Designing a nanobody against EutN

The N-terminal methionine of EutN, a bacterial ethanolamine utilization protein, offers a binder both a flexible, hydrophobic side chain and backbone groups for hydrogen bonding. Nearby lie a nonpolar patch and the exposed edge of the protein's C-terminal strand.

Target sequence: MQLAKVIGSVVSTQKSASLLGKKLMVITWVNLDGSGPAQNEKLEEIAVDSVGAGVGELVLVTRGSSARKIFPEPNQAIDLAIVGIIDTIDRF

Starting nanobody sequence: QVQLQESGGGLVQPGGSLRLSCIASGRTSSINLVGWFRQVPGKERTFVSGIDWEGGITYYVNSVKGRFTISRDRAKNTVYLQMNSLKPEDTAVYYCAANDKETYDDYWGQGTQVTVSS

The two are predicted to dock like this:
Amino acid sequence: MQLAKVIGSVVSTQKSASLLGKKLMVITWVNLDGSGPAQNEKLEEIAVDSVGAGVGELVLVTRGSSARKIFPEPNQAIDLAIVGIIDTIDRF
Amino acid sequence: QVQLQESGGGLVQPGGSLRLSCIASGRTSSINLVGWFRQVPGKERTFVSGIDWEGGITYYVNSVKGRFTISRDRAKNTVYLQMNSLKPEDTAVYYCAANDKETYDDYWGQGTQVTVSS
């Protein structure tokens, strides 16, 4: 799981059955303090969102088998999943 | 390589409190982010709160802000979730998860049930 910022959405009139009712979001990886972009990461990636994330929001994203555990059904097409919108970051 | 064990779940009345614990063992030196997730049967597992293991930065979703507090004790390899002002909608299985910064994999505990009911 890693922090990311939502920078856009992907709109499609056709989706696979496993993605029906879910949005595809464009994300950029960020550092743990919310600053970014994180170094040594891809500039942009596509994540499946079912938590209602909007552009400009800070999100938590899971990868691989952890992403597939987020959904109640098996879905091998899901590599990245948005699992939460981060409302508060507190530094100590 | 990292094993996580949750504890502290149970049955509590609305408005009550519980403290969840997650004890990490094994190769803990590569842990980056530790978080709590919750799941209601047939629904997606969703993030609740997280903590940056080294820096101590904490993260909350809107639905728990002001009610839940995440903390860690690095000497005990333990993360806590203090849950106050519990509501029936907080009823779920709570999972601890840890991110490995070297492999990018997440490790998961077995879950602990929290039930908020009259």

Residues are numbered sequentially along each chain, not by an antibody scheme. All structures and outcomes here come from computed models of the complex, and none is measured.

At the start, the nanobody's CDR1 and CDR3 loops surround EutN Met1, its framework residues Phe37 and Phe47 cover EutN Leu60 and Val83, and its CDR2 runs alongside the C-terminal strand. Each step makes substitutions in the baseline, the best design so far, and is compared with it.

1. D52F+Y59V+N99W scores below the baseline, and the model cannot place the nanobody with confidence. In CDR2, Asp52 had rested against EutN Leu32, while Tyr59 touched EutN Leu3, Ile86 and Ile89 and hydrogen-bonded to the Leu32 backbone. In CDR3, Asn99 lay against the target's Met1. Valine cannot make that hydrogen bond, and the new rings may crowd the interface, but the effects cannot be separated.

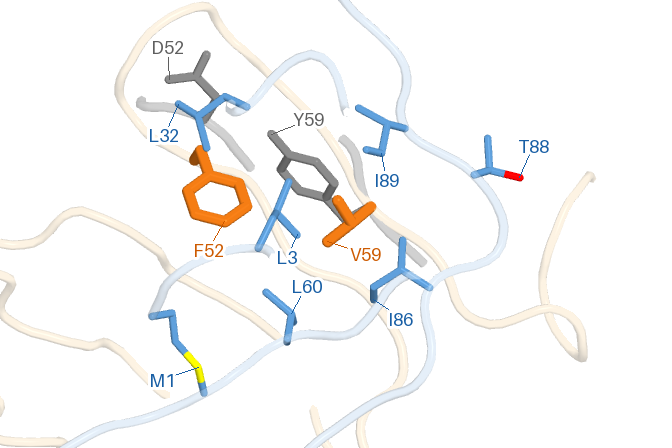
Y59V and D52F, with old side chains in gray, new ones in orange, and EutN residues including Leu3, Leu32 and Ile86 in blue. Dashes in these pictures mark polar contacts in a single prediction; the text follows the consensus of the predictions, so the two can differ.

2. N99L is predicted to weaken binding. Leucine keeps the contact with EutN Met1 and adds Gln2. Hydrogen bonds form elsewhere, but the framework's Lys65 loses its salt bridge to EutN Asp87, and Tyr60 stops packing against EutN Thr88. A small local gain seems to come with a costly shift of the whole nanobody.

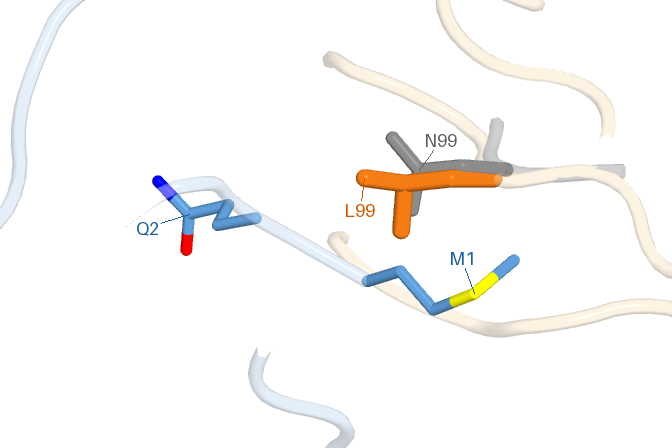
N99L beside EutN Met1 and Gln2.

3. Y104F scores level with the baseline, so tyrosine stays. Either ring at this CDR3 position lies against EutN Gln2, which suggests that the hydroxyl contributes little here.

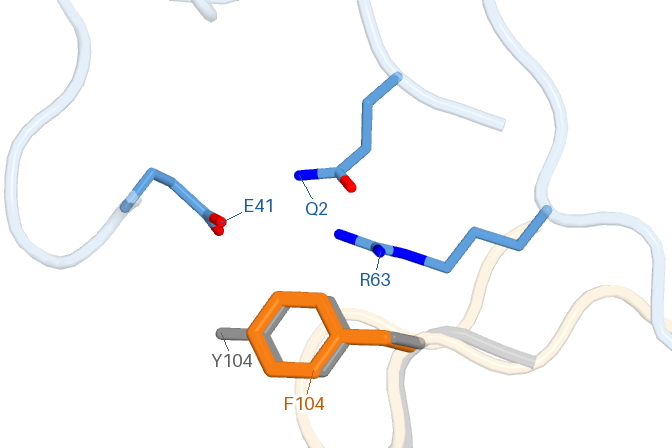
Y104F with EutN Gln2, Glu41 and Arg63.

4. T58K+Y104L is predicted to stabilize the complex and becomes the baseline. Lys58 in CDR2 keeps threonine's backbone hydrogen bond with EutN Asp90, while Leu104 gives up the steady contact with Gln2. The contacts do not explain the gain. A positive charge near the target's acidic strand may help, but neither substitution is isolated.

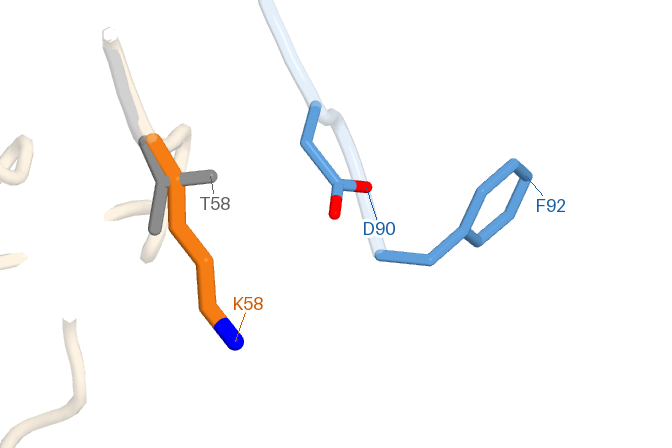
T58K next to EutN Asp90 and Phe92.

5. I57L+Y59I is computed to be unfavorable. Leu57 moves from EutN Asp33 to Leu32 and Ile89. Ile59 retains only EutN Ile86 among tyrosine's partners and loses the hydrogen bond to the Leu32 backbone. A short, branched hydrocarbon may lack the reach and polarity this position needs, though Leu57 could share the cost.

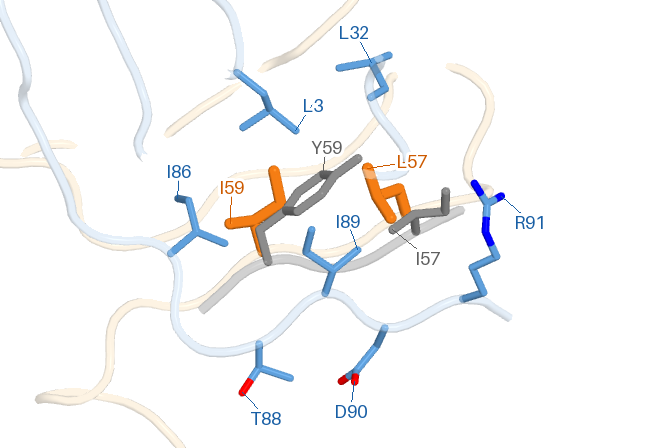
Y59I and I57L among EutN Leu3, Leu32, Ile86 and Ile89.

6. N32D+K58T scores below the baseline. The nanobody's residue 32, in CDR1, only grazes EutN Leu32 as either asparagine or aspartate, and Thr58 keeps the backbone bond with EutN Asp90. With contacts unchanged, charge is a plausible cause, since both substitutions make the nanobody more negative near a site bearing several aspartates.

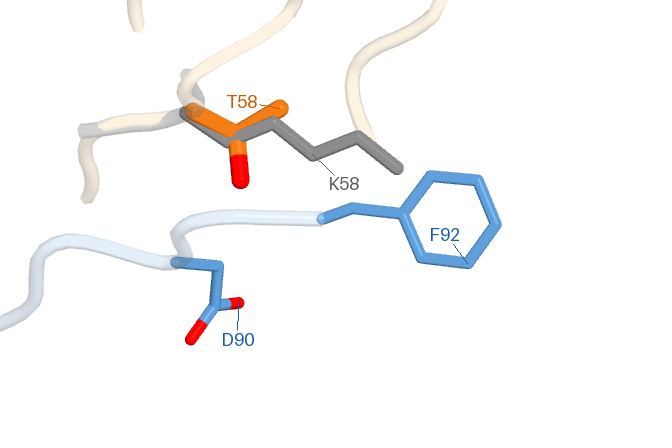
K58T next to EutN Asp90 and Phe92.

7. V34F+Y59W is predicted to destabilize the complex severely. Trp59 preserves all of tyrosine's contacts, hydrogen bond included, and also packs against EutN Leu32. In CDR1, Val34 had only brushed EutN Met1, and Phe34 has no steady partner. The contacts leave the loss unexplained, although either larger ring might strain its surroundings.

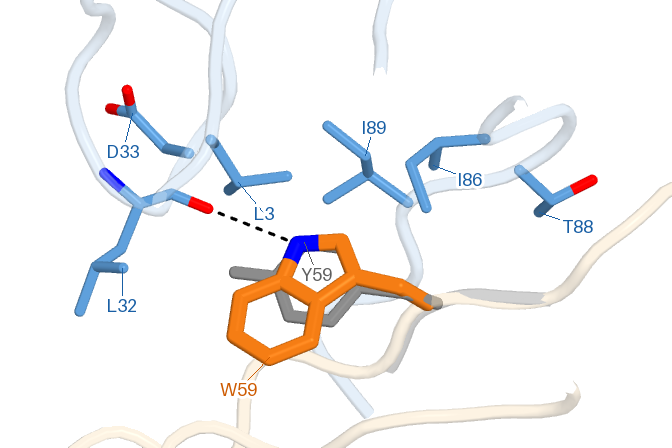
Y59W with EutN Leu3, Leu32, Ile86 and Ile89.

8. L33M+N99Y leaves predicted binding about the same and is not kept. Met33 in CDR1 lies against EutN Met1 as leucine did, and Tyr99 extends from Met1 to Gln2. Methionine is a reasonable hydrophobic stand-in for leucine, and the added ring brings no evident net benefit.

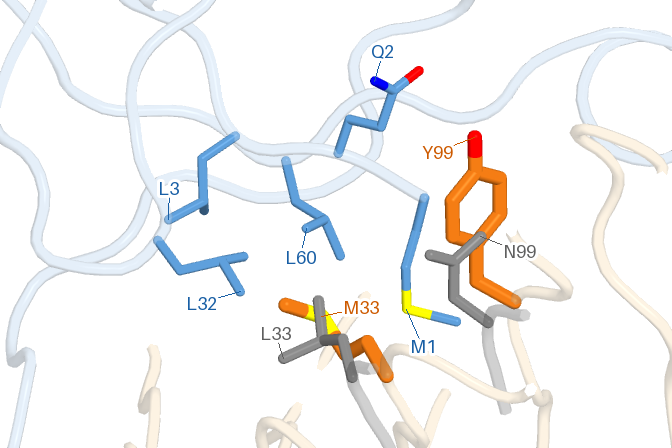
L33M and N99Y around EutN Met1, Gln2 and Leu60.

9. L33F+I57L+A97S is predicted to weaken binding. Phe33 reaches beyond EutN Met1 to Leu60, Leu57 adds EutN Ile89 and Arg91 to its contact with Asp33, and CDR3 residue 97 stays at the fringe of Met1. Meanwhile the framework loses Phe47's packing on EutN Val83, Tyr60's on Thr88, and Lys65's salt bridge to Asp87. As in step 2, new loop contacts may come at the framework's expense.

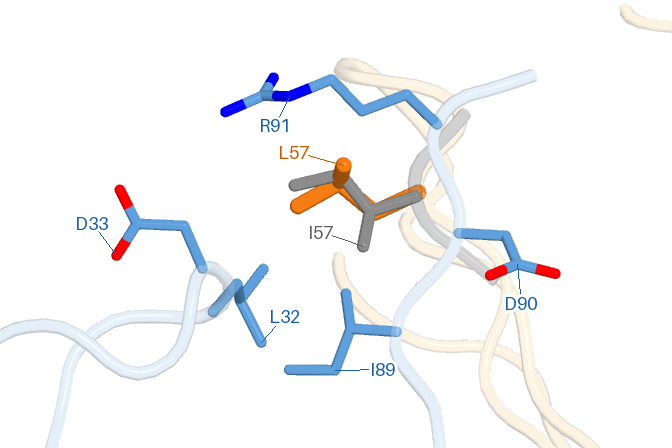
I57L with EutN Asp33, Ile89 and Arg91.

10. L33F+K58R+D106N scores far below the baseline. Phe33 again reaches EutN Leu60, and Arg58 gains a salt bridge with EutN Asp90 and contact with Phe92. In CDR3, Asp106 had packed against EutN Met1 and hydrogen-bonded to its backbone, whereas Asn106 turns to EutN Thr62 and Ser66. The nanobody's Asn99 picks up a bond to Met1, but may be a poor replacement for a carboxylate beside the target's N-terminus.

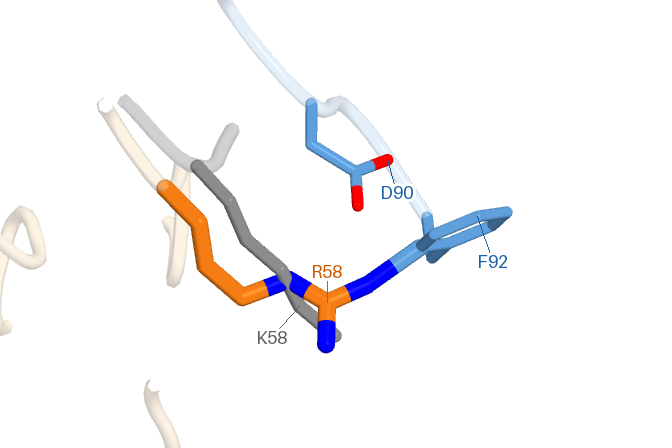
K58R beside EutN Asp90 and Phe92.

11. Y59R is computed to be strongly unfavorable, and no reliable binding arrangement emerges. Tyrosine had sat among EutN Leu3, Ile86 and Ile89. Arginine can donate hydrogen bonds, but bringing its charge into those hydrophobic surroundings probably costs too much.

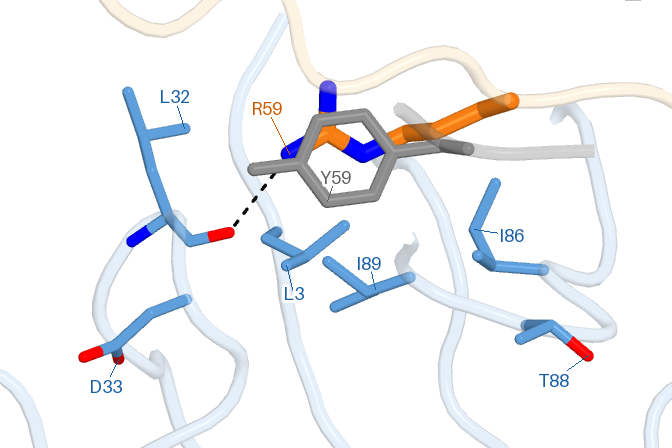
Y59R with EutN Leu3, Leu32, Ile86 and Ile89.

12. K58R scores about even with the baseline, and lysine remains. Arginine keeps the backbone bond and adds a salt bridge with EutN Asp90 and packing against Asp90 and Phe92. An exposed salt bridge competes with water, which may be why it gains nothing. This result points to L33F, D106N or both as the trouble in step 10.

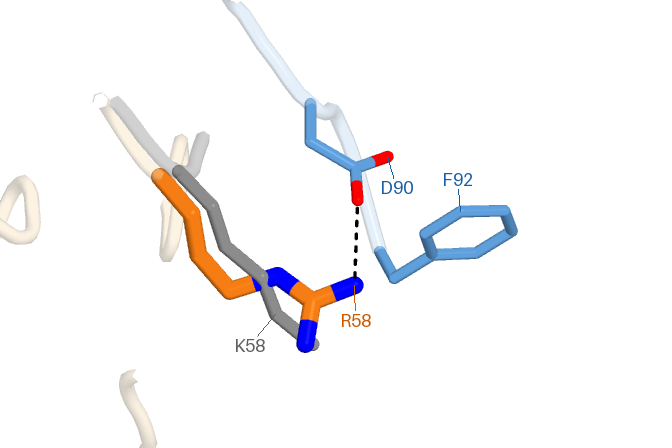
K58R with EutN Asp90 and Phe92.

13. Y59Q is predicted to strengthen binding and is carried forward. Glutamine keeps the contacts with EutN Leu3 and Ile86 and the hydrogen bond to the Leu32 backbone, losing only Ile89. It seems to supply the polar bond with less bulk than a ring. Valine and isoleucine cannot make that bond, tryptophan is larger, and arginine brings a charge.

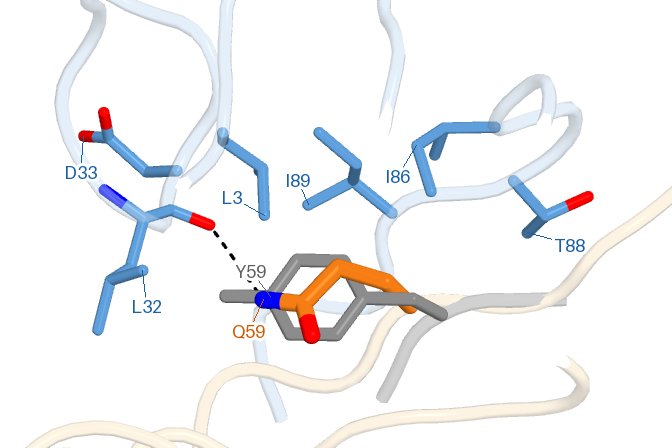
Y59Q among EutN Leu3, Leu32, Ile86 and Ile89.

14. S30R+G56Y+L104Y scores above the baseline and replaces it. Arg30 in CDR1, like serine, has no steady target contact. Where Gly56 only skimmed EutN Asp90, Tyr56 forms a backbone hydrogen bond with Phe92, extending CDR2's pairing with the strand. The restored Tyr104 lies against EutN Gln2 and makes a backbone bond with Met1. The nanobody's Asn99 trades packing on Met1 for a hydrogen bond, and its Gln59 reaches Ile89. Added bonds at both ends of the target chain may explain the gain, though no single substitution can be credited.

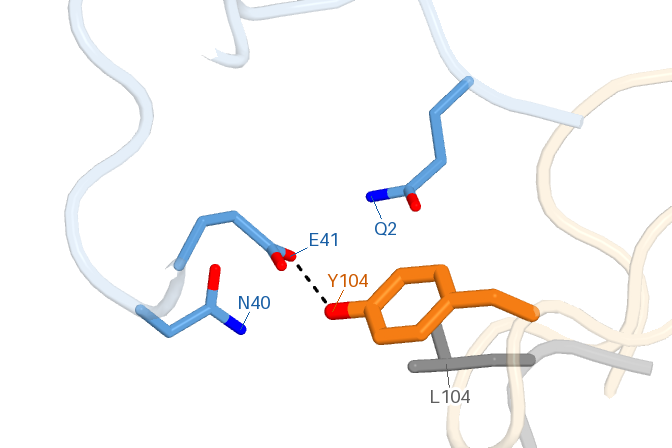
L104Y near EutN Gln2, Asn40 and Glu41.

15. G35N+Y56H+D105T is predicted to weaken binding sharply. His56 keeps the bond with EutN Phe92, Thr105 in CDR3 loses a marginal contact with EutN Arg63, and Asn35 in CDR1 just grazes EutN Met1 and Leu60. The nanobody's Leu33, however, comes off Met1, and its Phe47 loses the backbone bond with EutN Val83. A side chain where glycine left room may push these surfaces apart.

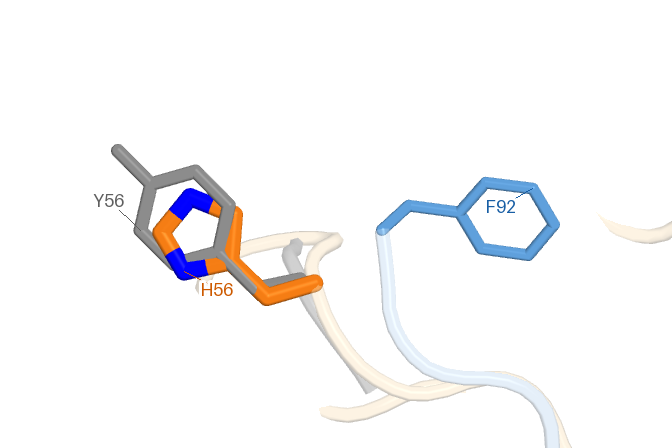
Y56H beside EutN Phe92.

16. L33G+Y56S scores well below the baseline, with the nanobody's placement left uncertain. Glycine removes the side chain that covered EutN Met1 and Leu32. Serine could in principle keep Tyr56's backbone bond with EutN Phe92, so the lost hydrophobic cover is the likelier cause, though it is not tested alone.

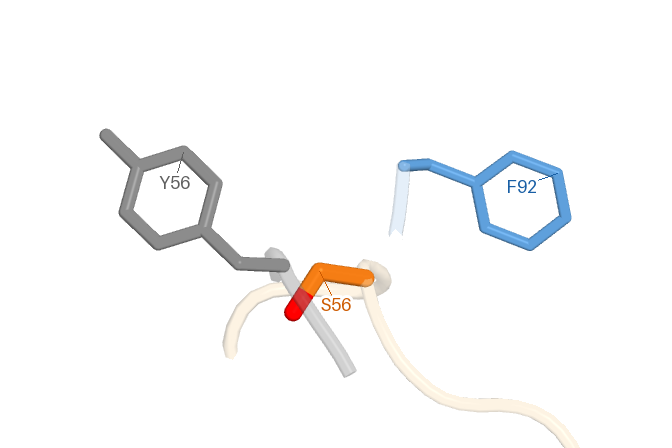
Y56S beside EutN Phe92.

17. N32G+I57R+D106F is computed to be highly unfavorable and yields no dependable model of the complex. The nanobody's Asn32 was peripheral, but its Ile57 had packed against EutN Leu32 and Asp33, and its Asp106 had bonded to the Met1 backbone. Arginine puts charge in place of a hydrophobic contact, and phenylalanine cannot make aspartate's hydrogen bond. Either could account for the result.

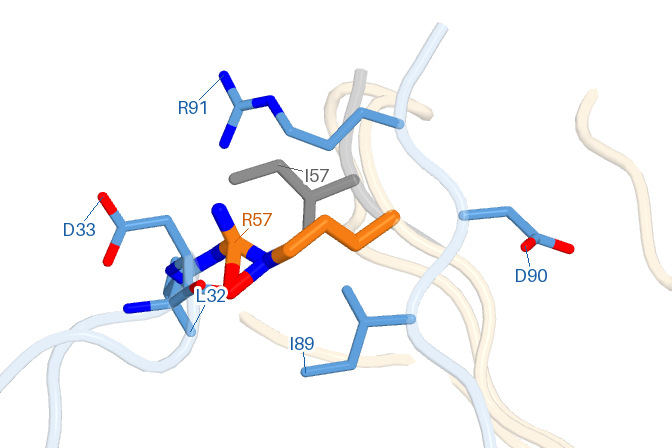
I57R with EutN Leu32, Asp33 and Arg91.

18. L33I+K58L is predicted to destabilize the complex greatly. Ile33 still touches EutN Met1 and Leu32, and Leu58 keeps lysine's contacts with Asp90 and Phe92. Elsewhere, the nanobody's Gln59 slips from EutN Leu3 and Ile89, and its Tyr104 loses the backbone bond with Met1. Isoleucine's different branching may shift the fit, or the missing positive charge may matter, as step 6 suggests.

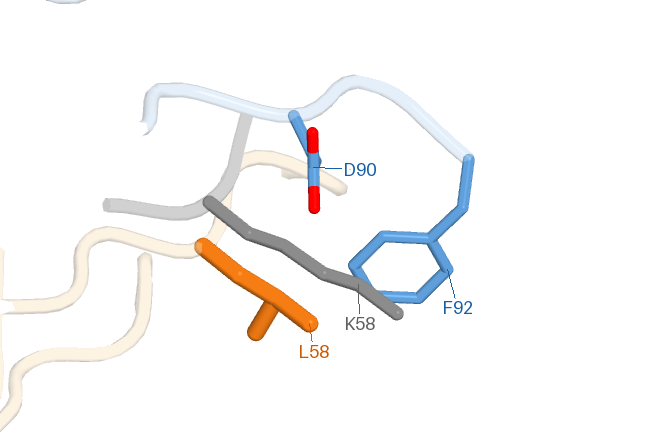
K58L next to EutN Asp90 and Phe92.

The best design is the one from step 14, which scores far above the starting nanobody and has a confidently predicted interface. It carries S30R+G56Y+T58K+Y59Q, with position 104 back at its original tyrosine.

Final nanobody sequence: QVQLQESGGGLVQPGGSLRLSCIASGRTSRINLVGWFRQVPGKERTFVSGIDWEGYIKQYVNSVKGRFTISRDRAKNTVYLQMNSLKPEDTAVYYCAANDKETYDDYWGQGTQVTVSS

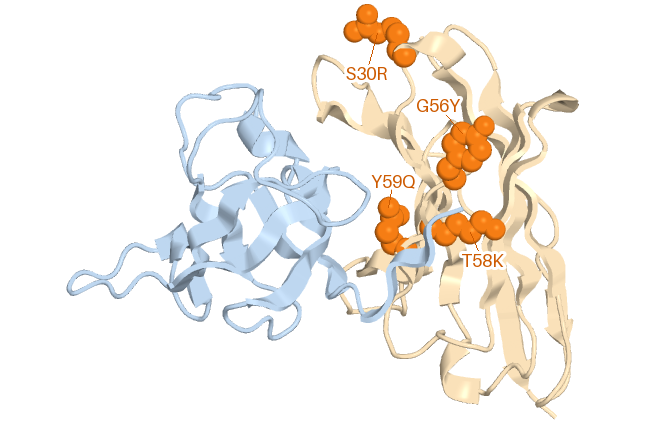
The final complex, with EutN in pale blue, the nanobody in pale orange, and side chains that differ from the start as orange spheres.

The predictions favor a binder that holds both ends of the EutN chain. Around the target's Met1, they favor leucine or perhaps methionine at nanobody position 33, an aromatic ring at 104, and Asn99 and Asp106 as hydrogen-bond partners for the backbone. Along the target's C-terminal strand, nanobody residues 56, 58 and 60 pair through their backbones with Phe92, Asp90, Thr88 and Asp87. The favored side chains there are tyrosine at 56, isoleucine at 57, and lysine or arginine at 58. The clearest single preference is at 59, for a slim, neutral glutamine that packs against EutN Leu3 and Ile86 while bonding to the Leu32 backbone. The framework, never substituted here, supplies Phe37 and Phe47 over the nonpolar patch and Lys65 opposite EutN Asp87.

The predictions argue most directly against arginine at 59 and leucine at 99. On the weaker evidence of combined substitutions, they also disfavor losing Asp106 or the positive charge at 58, replacing Ile57, putting glycine, isoleucine or phenylalanine at 33, and enlarging residues 34 or 35. Extra contacts alone are a poor guide, especially when they disturb the framework's hold on the target.